# Substitutions in a minibinder against a Rhodospirillales thioesterase

## The starting design

The starting design was a 64-residue minibinder modelled against a thioesterase from Rhodospirillales. All structures and binding effects described here were computed, and none is an experimental result.

Target: MSPEASAQPWTILRPHRIRWAECDLYGHVNHAAYLTLFEDLRVDHWQALSGRPVSPEFAGPVVAQIEARYLRAVGFNDEVMLACRVAGFRRTSFVHEYALLKDGEACCTARAVCVITRQDTGEKVPIWAELRDKLLGEGAAEG

Starting binder: QDWEERFARAFKKMSEEERKEILRIFEKAFKLSGPANPLYVEFKGELFRISREEFEKYKKEYLQ

Predicted complex (target, then binder):
């Protein structure tokens, strides 16, 4: 999936005020804290998209890979918008894109490969027909 | 699901402050989307969705 190929809208937008606990000694959001904030969006998106909770009783997304770019520092008490979308998918996986936006500008972006996995066996689960239709309807590219 | 109907029911139950707050969040979301609509906005642990047309109606009535 190429960034130049997509003008896809964000699927979920969530306002967030940066907390003291999310910052490091230098007063900026710790790089690892961004991943925890994006995890909340991944959970929300999966539930909205699939109609299934994220729980050990159901197949659900497991992050196989995540990469992040830290573009501008964000500090304590900043008001930001967290955003996510699915950029594309394959048989058993999808690519989640994330952004933390301040004043309309991306301060951090990330991209995760998520594999739909049975929690009891570790087996990969194919994206079922209804989920595929919703992903296509949200503008995700089928690979 | 009828997301606009769900939003209307929830909005009716919100306080005046909450109504203004969620509409300001939608306003920011639509600015970030450019010509496209965002699919969902999260407010107080719940997901909501309205069209840009519906948002403009709410904005005229409840913001300014």
């Amino acid at each position: 999936m190429s960034p130049e190929a997509s003008a896809q809208p964000w699927t979920i937008l969530r306002p967030h005020r940066i907390r003291w606990a999310e910052c490091d000694l230098y007063g900026h959001v710790n790089h690892a804290a961004y991943l925890t904030l994006f995890e909340d969006l991944r959970v929300d998106h999966w539930q909205a998209l699939s109609g299934r909770p994220v729980s050990p009783e159901f197949a659900g997304p497991v992050v196989a890979q995540i990469e992040a770019r830290y573009l501008r520092a964000v500090g304590f008490n900043d008001e930001v918008m967290l955003a996510c979308r699915v950029a594309g998918f394959r048989r058993t996986s999808f690519v989640h894109e994330y952004a933390l936006l301040k004043d309309g500008e991306a301060c951090c972006t990330a991209r995760a490969v998520c594999v739909i996995t049975r929690q009891d066996t570790g087996e990969k689960v194919p994206i079922w027909a209804e989920l595929r239709d919703k992903l296509l309807g949200e503008g995700a590219a089928e690979g | 699901q009828d997301w606009e109907e769900r939003f209307a029911r929830a909005f009716k139950k919100m306080s005046e402050e909450e109504r203004k707050e969620i509409l300001r969040i939608f306003e920011k979301a639509f600015k970030l989307s450019g010509p496209a609509n965002p699919l969902y906005v999260e407010f107080k642990g719940e997901l909501f969705r309205i069209s840009r047309e519906e948002f403009e109606k709410y904005k005229k009535e409840y913001l300014q």

The binder's first strand lay alongside a target strand, with backbone hydrogen bonds from Tyr40 to the target's Thr11 and Leu13, and from Glu42 to Leu13. Around this pairing, binder residues Ala36, Leu39 and Leu47 touched Pro9, Thr11 and Ile12, respectively. The binder's second helix covered a largely nonpolar patch: Ile25 met the target's Pro15, Lys28 met Met81, Ala29 met Leu13, and Leu32 reached Met81, Leu101 and Gly104.

Each mutant was built from the current lead, the best design up to that point, and compared with it.

## K31E

Lys31, in the binder's second helix, had no stable contact with the target. Reversing its charge left predicted binding about the same, and the starting design remained the lead. Glu31 also stayed clear of the target, which probably explains the indifference, although Leu32 slipped away from the target's Gly104.

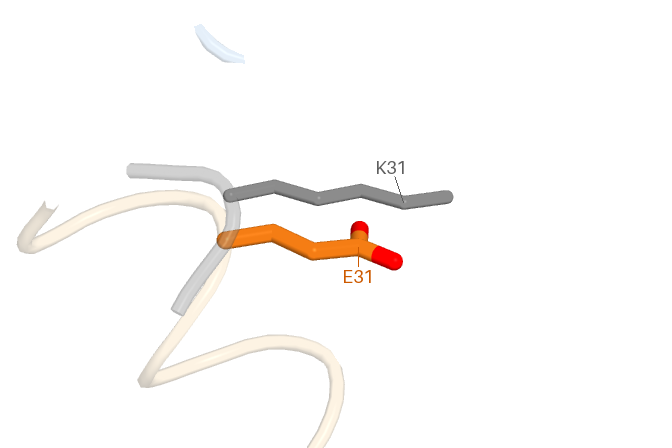
K31E, with no target residue near enough to draw; close-ups show old side chains in gray, new ones in orange and target residues in blue. In every panel, a dashed line is a polar contact in that particular model; a bond that most other predictions lack is treated as absent in the text.

## P35N

Pro35 sat in the loop before the binder's first strand, without a lasting hold on the target. Asparagine brought a large predicted gain, and this mutant became the current lead.

Asn35 itself only grazed the target's Pro9. Elsewhere, binder Ser33 formed a backbone hydrogen bond with Trp10, Trp3 reached Ala48, and Leu32 left Gly104. Proline restricts backbone geometry, so its removal may have let the loop and its neighbours settle more favorably.

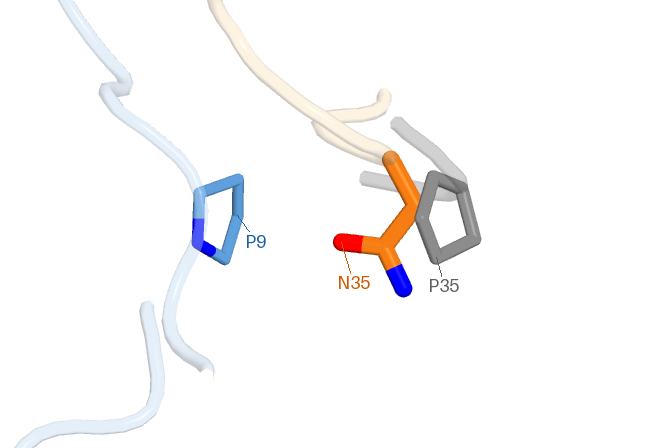
P35N near the target's Pro9, with the old binder superimposed on the new pose.

## P38A

Pro38, in the same binder loop, likewise lacked a steady partner. With alanine there, the mutant scored about level with the current lead and was not kept. Ala38 made no stable contact, and Ser33 lost its bond to the target's Trp10, suggesting that this bond alone did not explain the preceding gain.

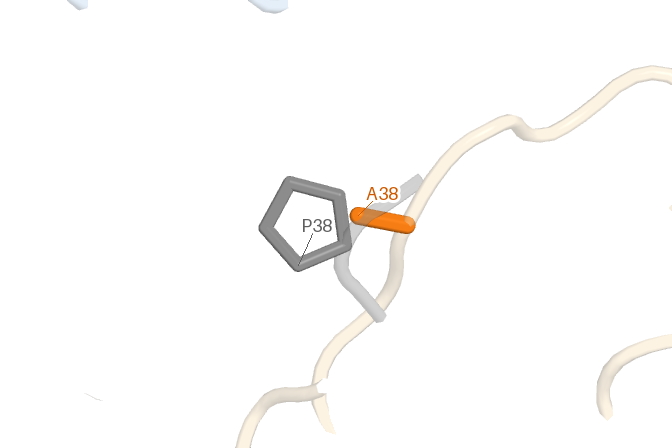
P38A, with no target residue close enough to show.

## E42G and F48Y

Besides its backbone bond to Leu13, binder Glu42 lay against the target's Arg14 and formed a salt bridge with it, but also sat near the like-charged Asp44. Phe48, in the binder's second strand, had no regular target contact. Together, the substitutions were predicted to strengthen binding, and both were carried forward.

Gly42 kept only the backbone bond, while Tyr48 remained out of contact. Relief of repulsion from Asp44 may have outweighed the lost salt bridge, though an effect of Tyr48 could not be excluded.

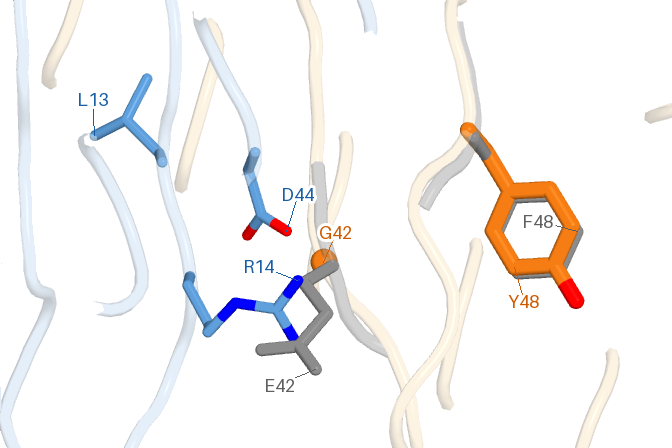
E42G and F48Y, with the target's Leu13, Arg14 and Asp44.

## Q1M, I25V and Y58K

Of these binder residues, only Ile25 steadily touched the target, at Pro15; Gln1 was at the chain's start and Tyr58 in the third helix. The mutant was a better predicted binder and took over as the current lead. The smaller Val25 still reached Pro15, and neither Met1 nor Lys58 engaged the target, so the contacts did not explain the gain.

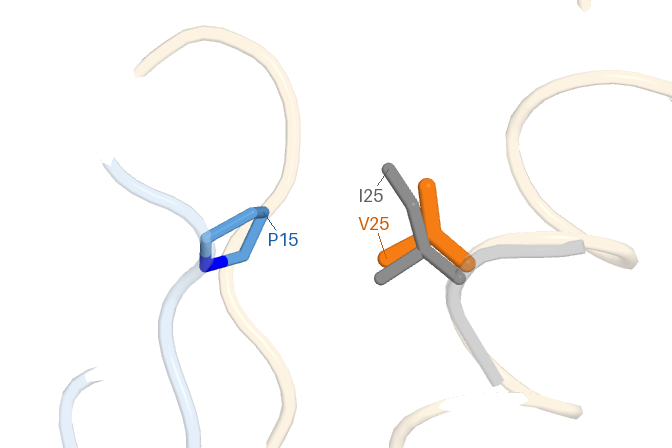
I25V beside the target's Pro15.

## L32M and N35E

Binder Leu32 rested against the target's Met81 and Leu101, while Asn35 brushed Pro9. The pair of substitutions gave a predicted loss and was discarded. Both new residues kept the same partners, leaving the cause unclear. Flexible methionine may have fitted the patch less snugly, or glutamate may have suited the loop less well.

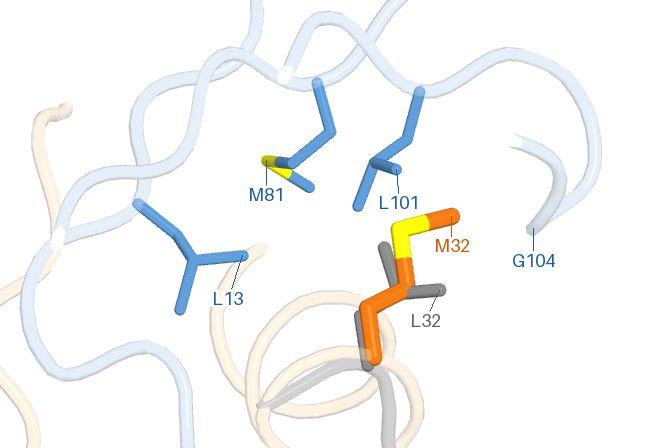
L32M among the target's Leu13, Met81, Leu101 and Gly104.

## W3Y, L32V and L47F

In the current lead, Trp3 of the first helix touched the target's Ala48, Leu32 met Met81 and Leu101, and Leu47 now lay against Asp44. This mutant scored far below the lead.

Tyr3 retained Ala48, and Phe47 touched both Ile12 and Asp44. The shorter Val32 reached only Leu101, however, and binder Lys28 also lost Met81. Uncovering that nonpolar side chain was a plausible cost, although the substitutions were not tested separately.

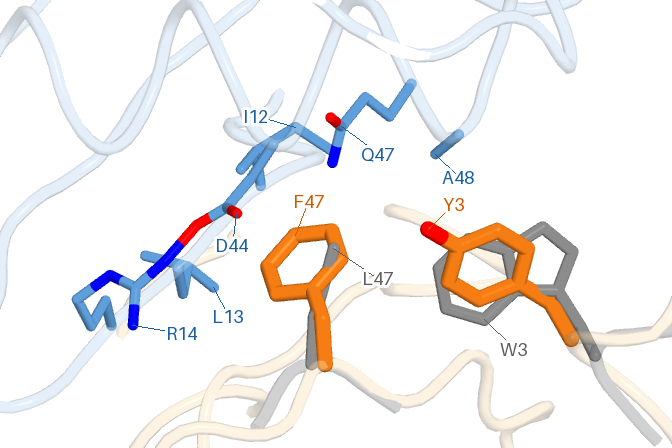
L47F and W3Y, with target residues including Ile12, Asp44 and Ala48.

## R49Y

Arg49, in the binder's second strand, had no persistent target contact. Replacing it with tyrosine was predicted to weaken binding, so arginine stayed. Tyr49 found no partner either, and binder Leu47 gained contact with Ile12. These contacts did not account for the loss, which may have arisen within the binder.

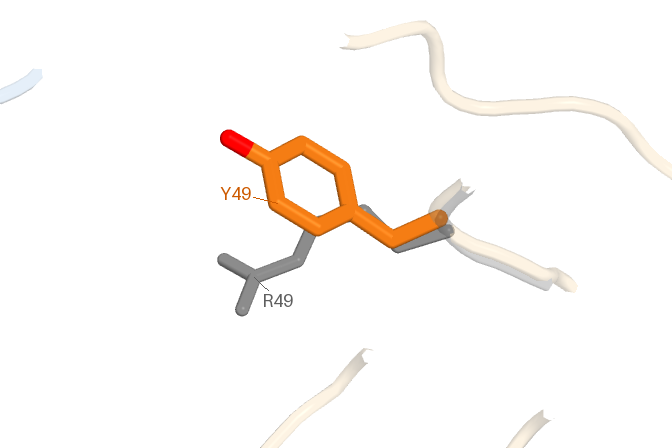
R49Y, with no target residue within drawing range.

## R6K and R49Y

Here R49Y was combined with a conservative substitution at Arg6, a first-helix residue that also lacked a steady target partner. By the model, this mutant was less likely to bind than the current lead.

Neither new side chain engaged the target. Binder Leu32, Pro38 and Leu47 picked up Leu13, Glu138 and Ile12, respectively, while Ser33 lost its bond to Trp10. Since R49Y was unfavorable alone, it was the likelier cause.

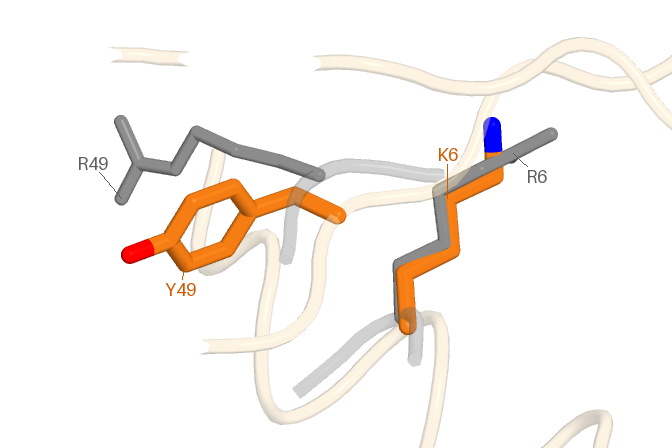
R6K and R49Y, with no target residue nearby to display.

## I50L

Ile50, in the binder's second strand, made no sustained contact with the target. Its isomer leucine produced no clear predicted change and was not adopted. Leu50 stayed off the interface and presumably filled a similar role in the fold; a new contact between binder Leu32 and the target's Leu13 brought no evident benefit.

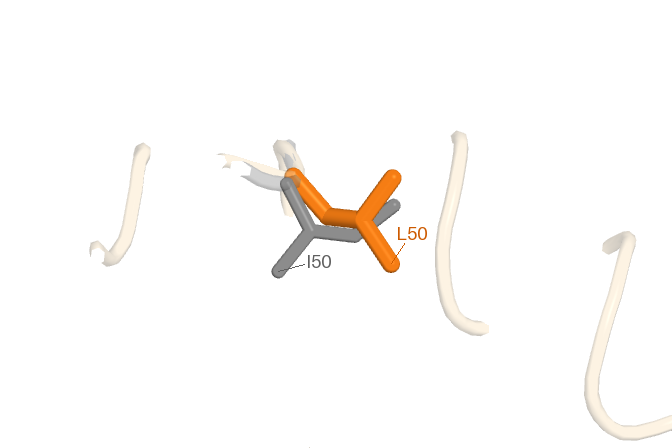
I50L, with no target residue near enough to appear.

## A36F, Y40L and G42Y

In the current lead, Ala36 touched the target's Pro9 and Thr11. Tyr40 and Gly42 made the strand-pairing bonds, and Tyr40 also lay against Ile12 and Ala48. The combination caused a large predicted loss.

The strand pairing survived. Phe36 additionally reached Glu138, Tyr42 touched Arg14 and hydrogen-bonded to Asp44, and Leu47 gained Ile12. However, Leu40 lost Ala48, and the binder's Lys28, Ser33 and Leu39 let go of Met81, Trp10 and Thr11, respectively. The added rings may have displaced the binder, trading established contacts for poorer ones.

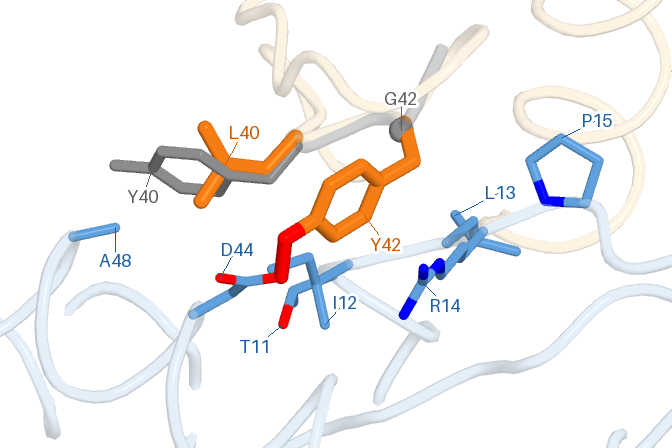
Y40L and G42Y along the target's Thr11 to Pro15, with Asp44 and Ala48.

## L39F and L47N

Binder Leu39 now sat against the target's Thr11 and Leu13, and Leu47 against Asp44. This mutant was a much poorer predicted binder. The model could not place it reliably, so no new contacts could be assigned. Phenylalanine may have crowded the paired strands, or polar asparagine may have undermined the binder's hairpin.

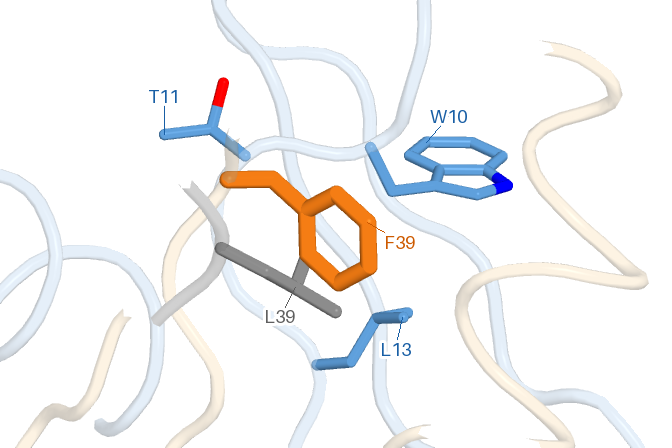
L39F with the target's Trp10, Thr11 and Leu13.

## K12A

Lys12 belonged to the binder's first helix and had no steady target partner. Trimming it to alanine left predicted binding essentially unchanged, and the current lead stood. Ala12 was equally uninvolved, and alanine's affinity for helical conformations probably made the exchange easy to accommodate.

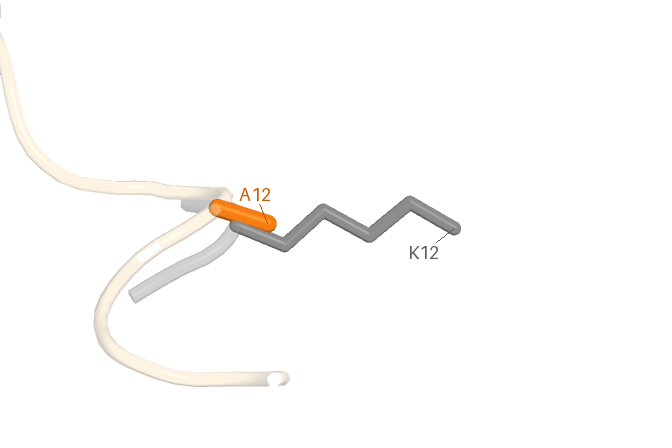
K12A, with no target residue close enough to include.

## S33P and Y40R

Ser33, at the end of the binder's second helix, bonded through its backbone to the target's Trp10. Tyr40 paired with Thr11 and Leu13 and touched Ile12 and Ala48. The substitutions were predicted to weaken binding greatly.

Arg40 kept those contacts and added a salt bridge to Glu138, while Pro33 only skimmed Trp10, whose backbone bond passed to Gly34. Binder Lys28 exchanged Met81 for a salt bridge with Glu79, Leu32 replaced Ala29 against Leu13, and Trp3 lost Ala48. Proline may have distorted the helix end, though Arg40 could have contributed.

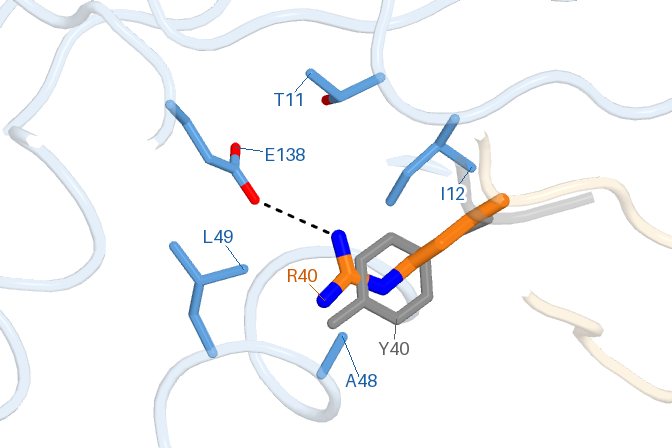
Y40R with the target's Thr11, Ile12, Ala48, Leu49 and Glu138.

## W3Y, L32I and L39M

Binder Trp3 touched the target's Ala48, Leu32 covered Met81 and Leu101, and Leu39 met Thr11 and Leu13. Despite its conservative chemistry, the mutant was far less likely to bind, by the model.

Tyr3 kept Ala48 and Ile32 added Leu13, but Met39 lost Thr11. Ser33 gave up its bond to Trp10, and Leu47 shifted from Asp44 to Ile12. Side-chain shape may have mattered beyond hydrophobicity, though W3Y, never tested alone, was also a suspect.

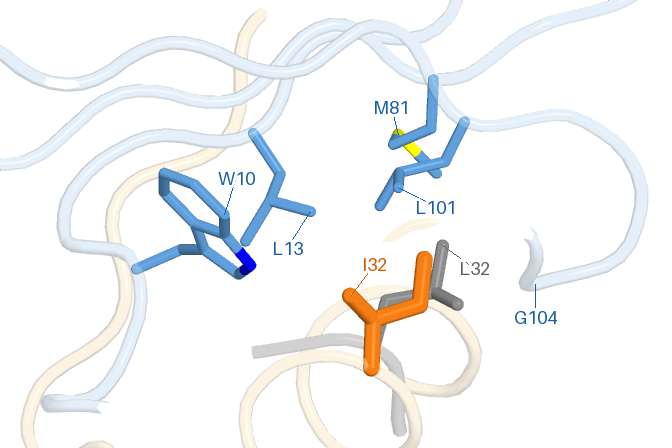
L32I amid the target's Trp10, Leu13, Met81, Leu101 and Gly104.

## L32E and A36G

Binder Leu32 contacted the target's Met81 and Leu101, and Ala36 contacted Pro9 and Thr11. This mutant scored below the current lead.

Glu32 abandoned the nonpolar pair for Gly104, hydrogen-bonding to its backbone, while Gly36 made only glancing contact with Pro9 and Trp10. The new bond probably could not repay the nonpolar contact lost at both positions.

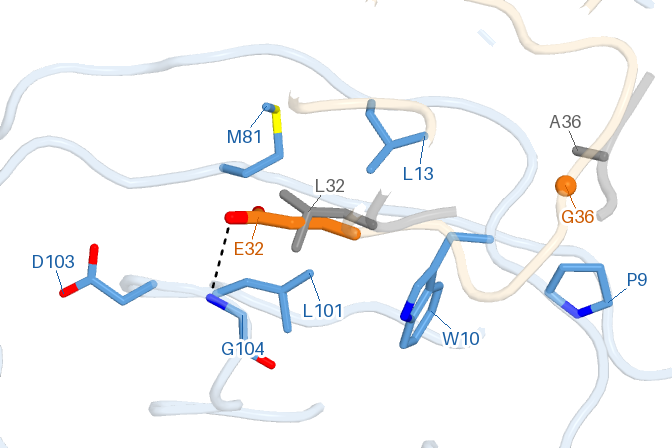
L32E and A36G, with target residues including Pro9, Trp10, Met81, Leu101 and Gly104.

## The final design

The best design carried Q1M, I25V, P35N, E42G, F48Y and Y58K. It was a far better predicted binder than the starting design, with a confidently modelled interface.

Final binder: MDWEERFARAFKKMSEEERKEILRVFEKAFKLSGNANPLYVGFKGELYRISREEFEKKKKEYLQ

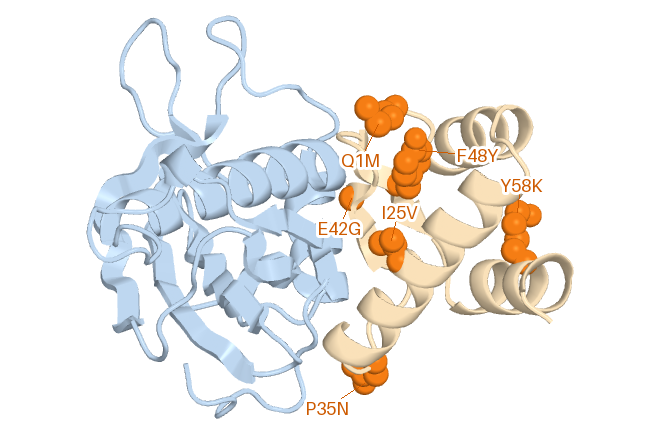
The final complex, with the target in pale blue, the binder in pale orange and side chains that differ from the start as orange spheres.

## What the target wants from a binder

The predictions favored backbone pairing of binder positions 40 and 42 with the target's Thr11 and Leu13, surrounded by well-fitted nonpolar contacts. Leu32 covered Met81 and Leu101, Leu39 met Thr11 and Leu13, and Tyr40 and Trp3 reached Ala48. Small side chains served at Val25, Ala29 and Ala36, against Pro15, Leu13 and Pro9, while Lys28 and Leu47 lay against Met81 and Asp44. Every mutant that replaced Leu32, Leu39, Tyr40, Leu47, Trp3 or Ala36 was a poorer predicted binder, although each contained other substitutions too.

The clearest single preference was asparagine over proline at binder position 35. The predictions also favored arginine over tyrosine at 49 and, less certainly, glycine at 42, near the target's Asp44. They counselled caution with proline at 33, added bulk along the paired strand, and new salt bridges or hydrogen bonds bought at the expense of nonpolar contact.